# Side-chain swaps in a nanobody against a DUF3630 domain-containing protein

Target, a DUF3630 domain-containing protein: MTQYQFDNRHNVIIITPSEMPNDDDFELWAHLFLHSSEIKIGEFEAGADRHQMRFNYEQQGFNLNFEHYSNSVWINGEGQEANHLLAALTHYFLTQMQQ

Starting nanobody, numbered sequentially like the target: QVQLVESGGGLVQAGGSLRLSCAASGFTFSRSAMHWYRQAPGKEREWVAAIISITDSTHYADSVKGRFTISRDNAKNTVYLQMNSLKPEDTAVYYCNVREFANIDSLKSYWGQGTQVTVSA

A model of the two together, with the target as the first chain:
């Protein structure tokens, strides 16, 4: 099962996929991962070492990030109000995954 | 069962064009990405282009950018590769590949049989 950990020290949600998507598969994986009624998916940006999918939750902006070199996936908020929602967003993902 | 059948290959002179087709069935389009790969004799298979079903986002290898265009027709369940300004270096067997997430934790990959493209000088 994909795992979620809110790191309040760094204001990120660390995501540990049960099978890490390859660099080529991240866009599709991220779109399917974020597909829910409470999330509005925005732009996807592909870079050489890092990919980012933007989305909104509770009218605040967030980024879902993948870094190829470290094989890492995490979510950060776009500003202080978004950061205050990271715990709630973590709980939301945990509730969605129980389905 | 997933079925992928490539067609449209052939012999063409340098500077010419070909359009490859991949008729695809037996998987969930909204949970998949469609790719083209190619393999020249004695070389490793190399990625060429991709289209993401949900977003219609397209991506290309640097060696083909500006010359090749990937597209799809959902009504026909077919993915296309339009190849323009062909070079002898484009000579290869071209393969259709589907990557499908059955669920978020399970990726499946399916390959077609390939179609030969030969570009003469």
């Amino acid at each position: 099962m994909t795992q979620y950990q809110f790191d309040n020290r760094h204001n990120v949600i660390i995501i540990t996929p049960s099978e890490m998507p390859n660099d080529d598969d991240f866009e599709l994986w991220a779109h399917l991962f974020l597909h829910s009624s409470e999330i509005k998916i925005g732009e996807f940006e592909a870079g050489a070492d890092r990919h980012q999918m933007r989305f909104n939750y509770e009218q605040q902006g967030f980024n879902l990030n993948f870094e190829h070199y470290s094989n890492s996936v995490w979510i950060n908020g776009e500003g202080q109000e978004a950061n205050h929602l990271l715990a709630a967003l973590t709980h939301y993902f945990l509730t969605q995954m129980q389905q | 069962q997933v079925q992928l059948v490539e067609s449209g290959g052939g012999l063409v002179q340098a500077g010419g064009s070909l359009r490859l087709s991949c008729a695809a069935s037996g998987f969930t389009f909204s949970r998949s990405a469609m790719h083209w790969y190619r393999q020249a004799p004695g070389k490793e298979r190399e990625w060429v282009a991709a289209i993401i079903s949900i977003t219609d986002s397209t991506h290309y290898a640097d060696s083909v950018k500006g010359r090749f265009t990937i597209s799809r027709d959902n009504a026909k369940n077919t993915v296309y590769l339009q190849m323009n300004s062909l070079k002898p270096e484009d000579t290869a067997v071209y393969y259709c590949n589907v990557r499908e997430f059955a669920n978020i934790d399970s990726l499946k990959s399916y390959w077609g049989q390939g179609t030969q493209v030969t570009v003469s000088a």

All structures and outcomes described here were computed rather than measured.

## I52->R + I54->M + S57->R

With I52->R + I54->M + S57->R, the nanobody ranked far below the reference, initially the starting design, in predicted binding. In CDR2, I52 had packed against target L28, I54 against target H31, and S57 had hydrogen-bonded to target E27. The mutant could not be placed reliably, so its contacts were unknown. Arginine might have complemented E27 in charge, but the longer side chains perhaps did not fit.

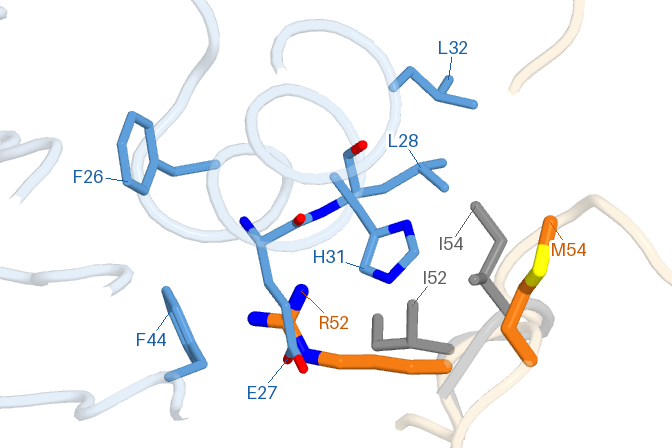
I52->R and I54->M overlaid on the reference pose near target E27, L28 and H31, with old side chains gray, new ones orange and target residues blue. The close-ups each come from a single predicted structure, whose polar contacts are dashed; the description keeps to bonds found in a majority of the models.

## T55->A + S57->E

T55->A + S57->E was classed as strongly affinity-reducing in the prediction. Binder T55 and S57 had both hydrogen-bonded to target E27, with T55 also touching target H31. No dependable pose emerged. Alanine lacks a hydroxyl, and glutamate probably brought repulsive charge toward E27.

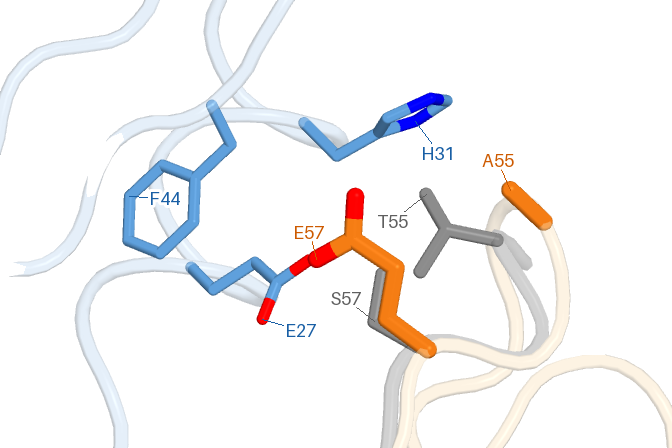
T55->A and S57->E superimposed on the reference pose, with target E27, H31 and F44.

## S30->M + S57->D

Checked in silico, S30->M + S57->D looked like a downgrade. Binder S30, in CDR1, had only grazed target L28 and L32. The mutant's placement was uncertain, but aspartate at 57 again replaced a hydrogen-bond donor with an acid, a plausible mismatch for target E27.

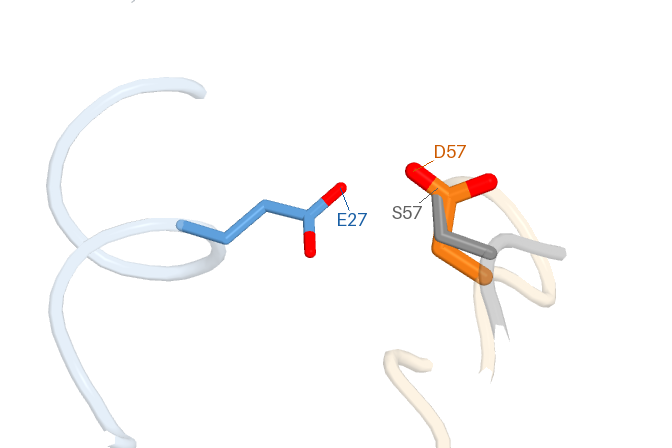
S57->D beside target E27.

## I104->V + L107->W

The I104->V + L107->W mutant was predicted to bind more weakly than the reference. In CDR3, I104 had packed against target W29, L32 and F33 and made a backbone hydrogen bond to W29, while L107 brushed target E19 and D25. The new contacts were unresolved. Valine may have underfilled the hydrophobic patch, or tryptophan crowded its edge.

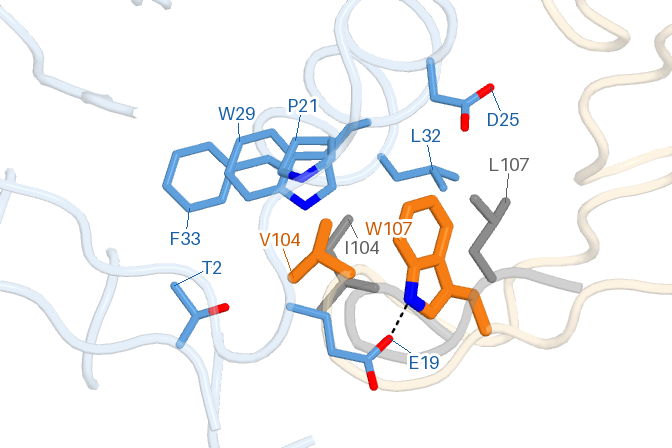
I104->V and L107->W with target E19, D25, W29, L32 and F33.

## I54->W + T55->R

With I54->W + T55->R, predicted binding fell below that of the reference. Both binder residues had rested on target H31, and T55 had also bonded to target E27. The model gave no trustworthy arrangement, though such large replacements may have been difficult to accommodate against the target helix.

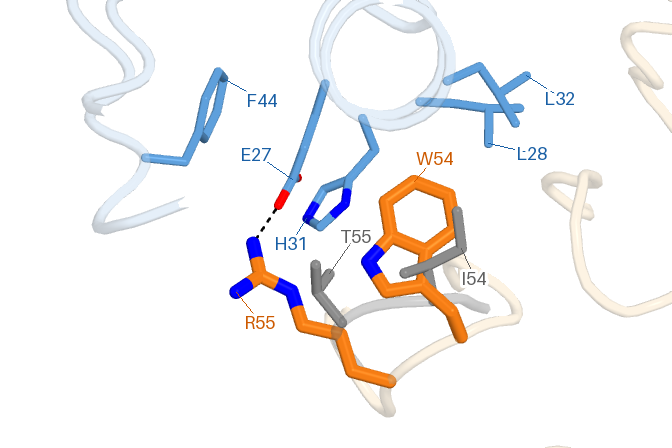
I54->W and T55->R near target E27, L28, H31 and L32.

## R31->S + I52->D + I54->T

The prediction classed R31->S + I52->D + I54->T as affinity-reducing. Binder R31, I52 and I54 had covered target L32, L28 and H31, respectively. Each swap removed nonpolar surface, which could explain the decline, although the mutant's pose was too uncertain to confirm this.

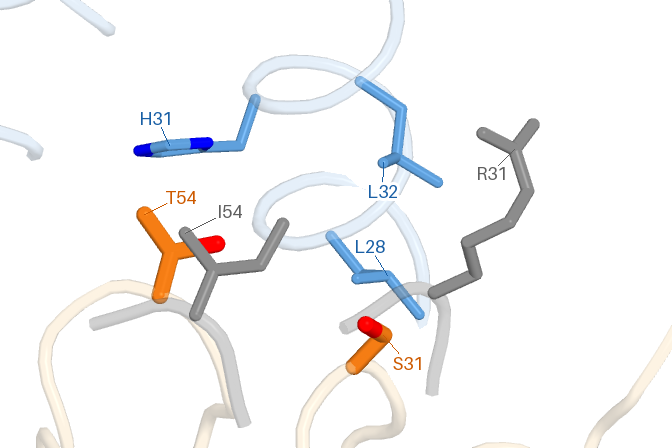
R31->S and I54->T laid onto the reference pose, with target L28, H31 and L32.

## S53->I + T55->A + F101->Y

In silico, S53->I + T55->A + F101->Y appeared to be an upgrade, and it became the reference. Binder position 53 had no stable target contact before or after. A55 stayed against target H31 but gave up the hydrogen bond to target E27, which was therefore dispensable in this combination.

In CDR3, Y101 retained phenylalanine's packing on target L28, W29 and L32, though not on D25. Tyrosine preserves an aromatic ring suited to that hydrophobic surface, but the contacts did not explain the gain, and no single swap could be credited.

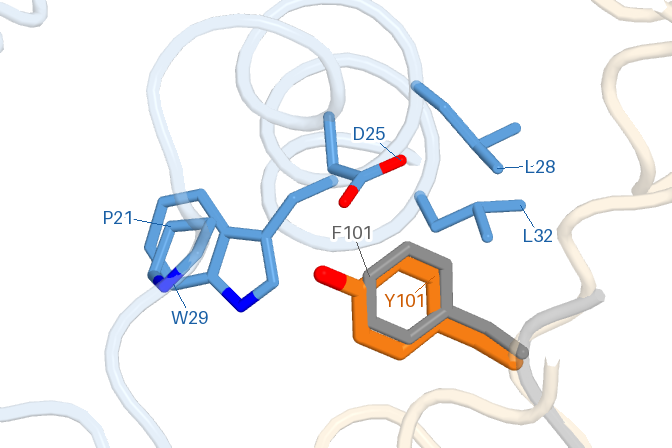
F101->Y among target P21, D25, L28, W29 and L32.

## I54->V + S57->N + L107->Y

The I54->V + S57->N + L107->Y mutant was a much weaker predicted binder than the reference, in which binder I54 touched target H31, S57 bonded to target E27, and L107 made a backbone hydrogen bond to target E19. No reliable complex was obtained. Asparagine is uncharged and can donate hydrogen bonds, so size may also have mattered at 57, though the accompanying swaps could equally have been responsible.

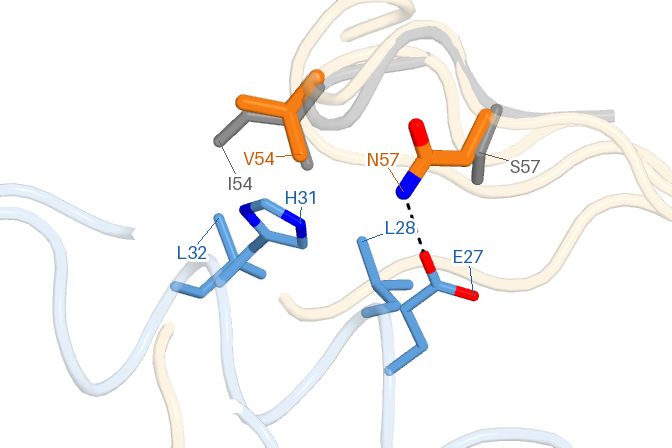
I54->V and S57->N with target E27, L28, H31 and L32.

## S32->G + A33->V

With S32->G + A33->V, the nanobody's predicted binding ranked far beneath the reference. Both CDR1 residues had made only glancing contact with target L28, and the mutant had no well-defined pose. Such light contacts explained little; glycine may have loosened the loop, or valine crowded it.

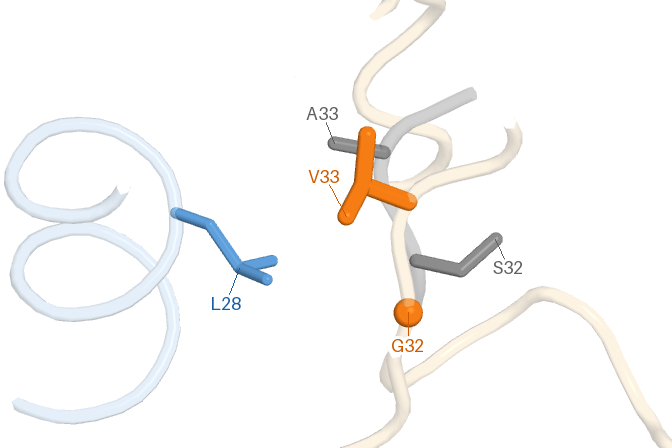
S32->G and A33->V next to target L28.

## A33->V + I52->R

A33->V + I52->R was computed to be sharply affinity-reducing. Binder A33 had skimmed target L28, while I52 packed against both E27 and L28 of the target. The mutant's position remained undetermined. Added bulk around L28 was a possible cause, but neither swap was ever tested alone.

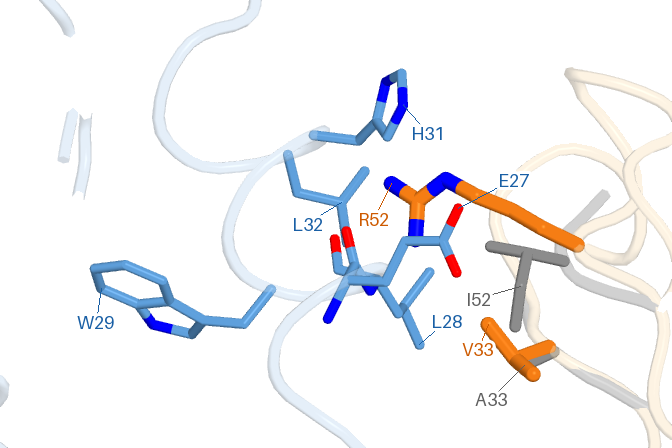
A33->V and I52->R overlaid on the reference pose near target E27, L28 and H31.

## I104->L + S109->N

Examined computationally, I104->L + S109->N looked like an improvement and was adopted as the reference. Binder L104 packed on target W29, L32 and F33, as isoleucine had, while position 109 remained without a steady contact. Elsewhere in the binder, R99 gained packing against target D25, and D105 lost its hydrogen bond to target T2 and its packing on target S18. Leucine's different branching may have seated CDR3 better, although N109 could have contributed indirectly.

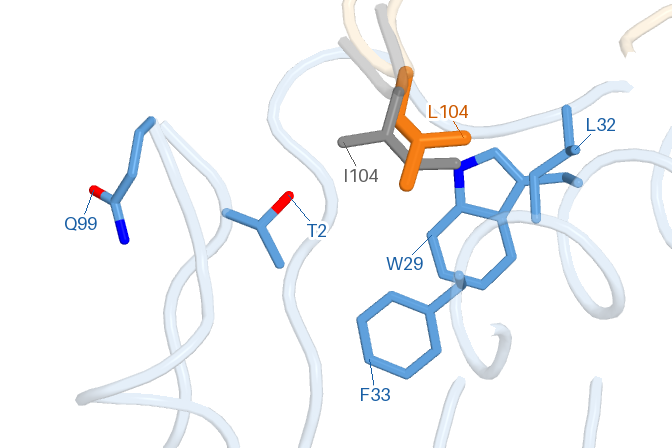
I104->L with target W29, L32 and F33.

## I53->G + A55->S + L104->I

The I53->G + A55->S + L104->I mutant was expected to bind far more weakly than the reference. Binder S55 exchanged packing on target H31 for a hydrogen bond to target E27, I104 touched the same hydrophobic residues as leucine, and position 53 still lacked a stable contact.

Binder D105 gained packing on target M1 and hydrogen bonds to target T2, but binder I52 and L107 lost their packing on target E27 and D25, respectively. The added hydrogen bonds apparently did not compensate for poorer packing or, possibly, a more flexible CDR2.

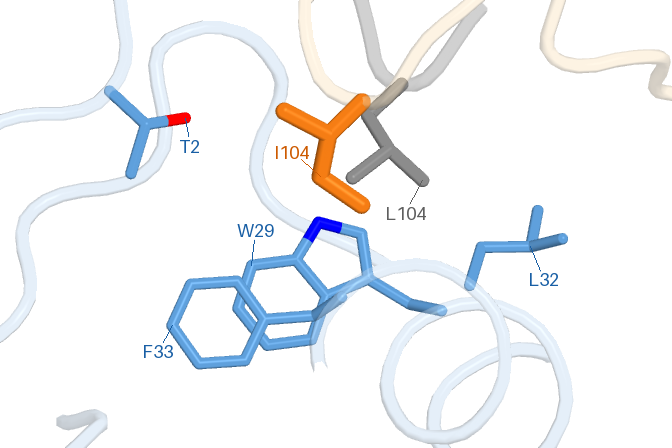
L104->I with target T2, W29, L32 and F33.

## A55->D + L104->V + D105->Y

With A55->D + L104->V + D105->Y, predicted binding dropped far below the reference. Binder A55 had touched target H31, L104 had covered the target's W29 patch, and D105 had hydrogen-bonded to target S18. No pose could be trusted. An acid near target E27, a smaller hydrophobe at 104 and a bulky ring at 105 were all plausible liabilities.

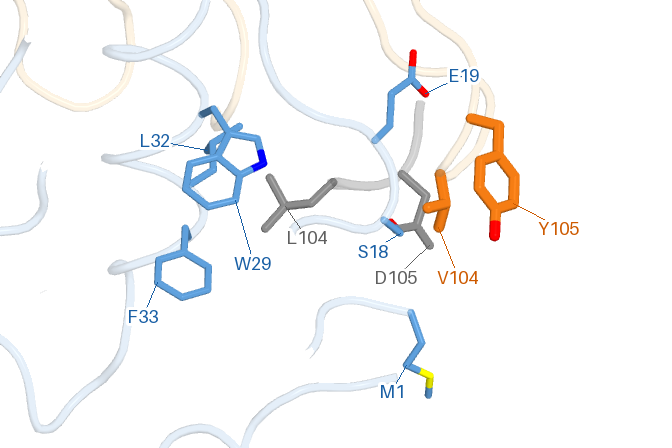
L104->V and D105->Y superimposed on the reference pose, with target S18, W29, L32 and F33.

## I52->Q + L107->E

I52->Q + L107->E was classed computationally as strongly affinity-reducing. Binder I52 had lain against target E27 and L28, and L107 against target D25. The new contacts could not be established, but glutamine probably suited L28 poorly, and glutamate may have been repelled by D25.

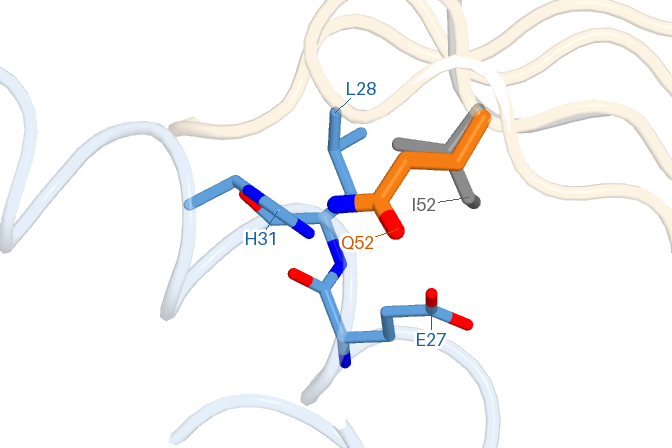
I52->Q near target E27, L28 and H31.

## R31->F + S32->Y

Assessed in silico, R31->F + S32->Y looked like a step down. Binder F31 extended arginine's packing on target L32 to target H31 and H35, whereas Y32, like serine, merely grazed target L28. Binder L107 lost its packing on target D25. Broader aromatic contact in CDR1 may thus have come at the expense of the fit of CDR3.

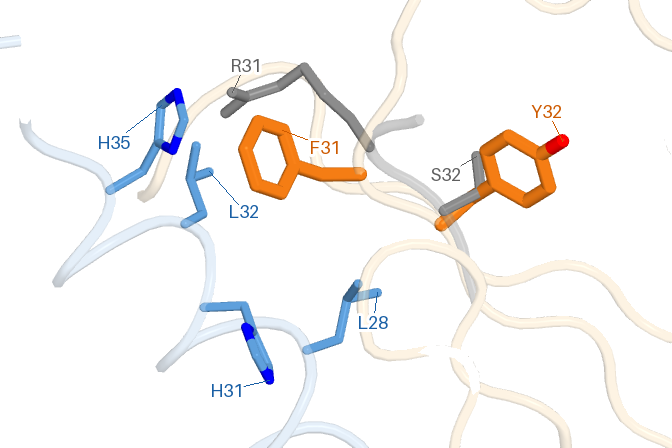
R31->F and S32->Y with target L28, H31, L32 and H35.

## D56->G + A102->P

The D56->G + A102->P mutant was a stronger predicted binder than the reference and replaced it. Neither binder position contacted the target steadily before or after, so the contacts offered no explanation. Glycine may have eased a CDR2 turn or removed charge unfavorable to an acidic target surface, and proline may have stiffened CDR3 beside Y101.

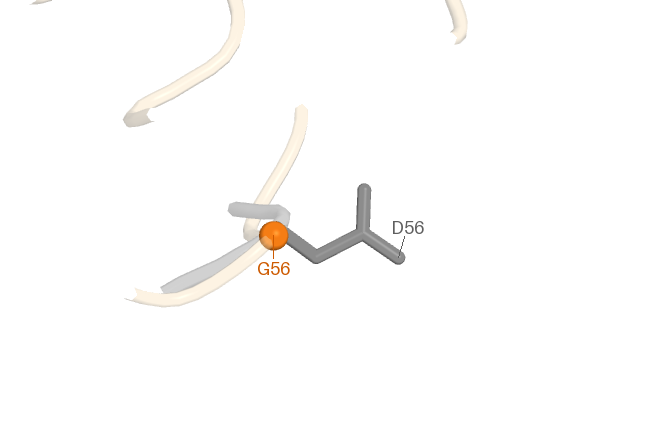
D56->G, with no target residue close enough to be drawn.

## R31->V + D105->T

With R31->V + D105->T, the nanobody was predicted to rank far behind the reference. Binder R31 had packed on target L32, and D105 had bonded to target S18. The mutant lacked a credible pose; valine may have been too short to reach L32, and threonine an inadequate substitute for the carboxylate.

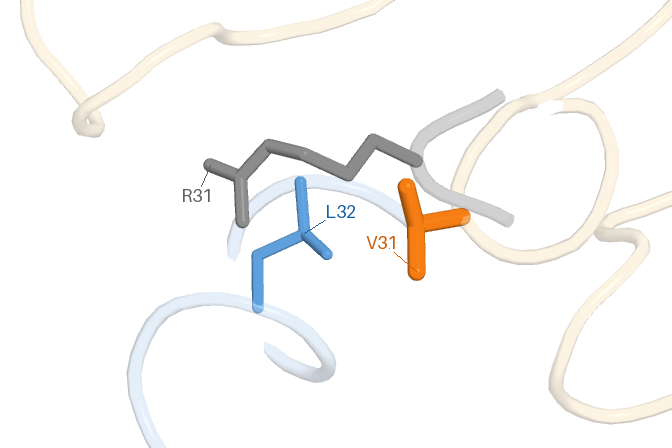
R31->V beside target L32.

## The resulting design and the target's preferences

The best design carried S53->I + T55->A + D56->G + F101->Y + A102->P + I104->L + S109->N. It ranked far above the start in predicted binding, with a confidently modelled interface.

Final sequence: QVQLVESGGGLVQAGGSLRLSCAASGFTFSRSAMHWYRQAPGKEREWVAAIIIIAGSTHYADSVKGRFTISRDNAKNTVYLQMNSLKPEDTAVYYCNVREYPNLDSLKNYWGQGTQVTVSA

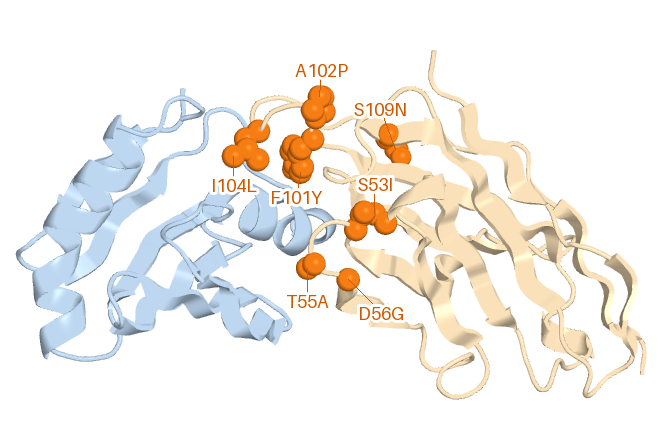
The final complex, with the target pale blue, the binder pale orange and side chains differing from the start as orange spheres.

Because swaps were always combined, preferences at individual positions remained inferences. The predictions favored hydrophobic coverage of the target's helical L28, W29, L32 and F33, supplied by an aromatic ring at binder 101 and leucine at 104. They also favored keeping binder I52 against target L28, I54 against target H31, L32 and H35, and small alanines at binder 33 and 55, against target L28 and H31, respectively.

Around this patch, the best design retained specific polar partners: binder S57 and H59 hydrogen-bonded to target E27, binder R99 formed a salt bridge with target D25, and binder D105 hydrogen-bonded to target S18. Binder L107 also packed on target D25, and binder R31 on target L32.

The predictions disfavored mutants that placed acids near target E27 or D25, replaced binder S57 or either of I52 and I54, shortened binder 104 to valine, or put bulky aromatics at 107. They favored preserving the packed core while varying nearby loop residues, rather than adding contacts for their own sake.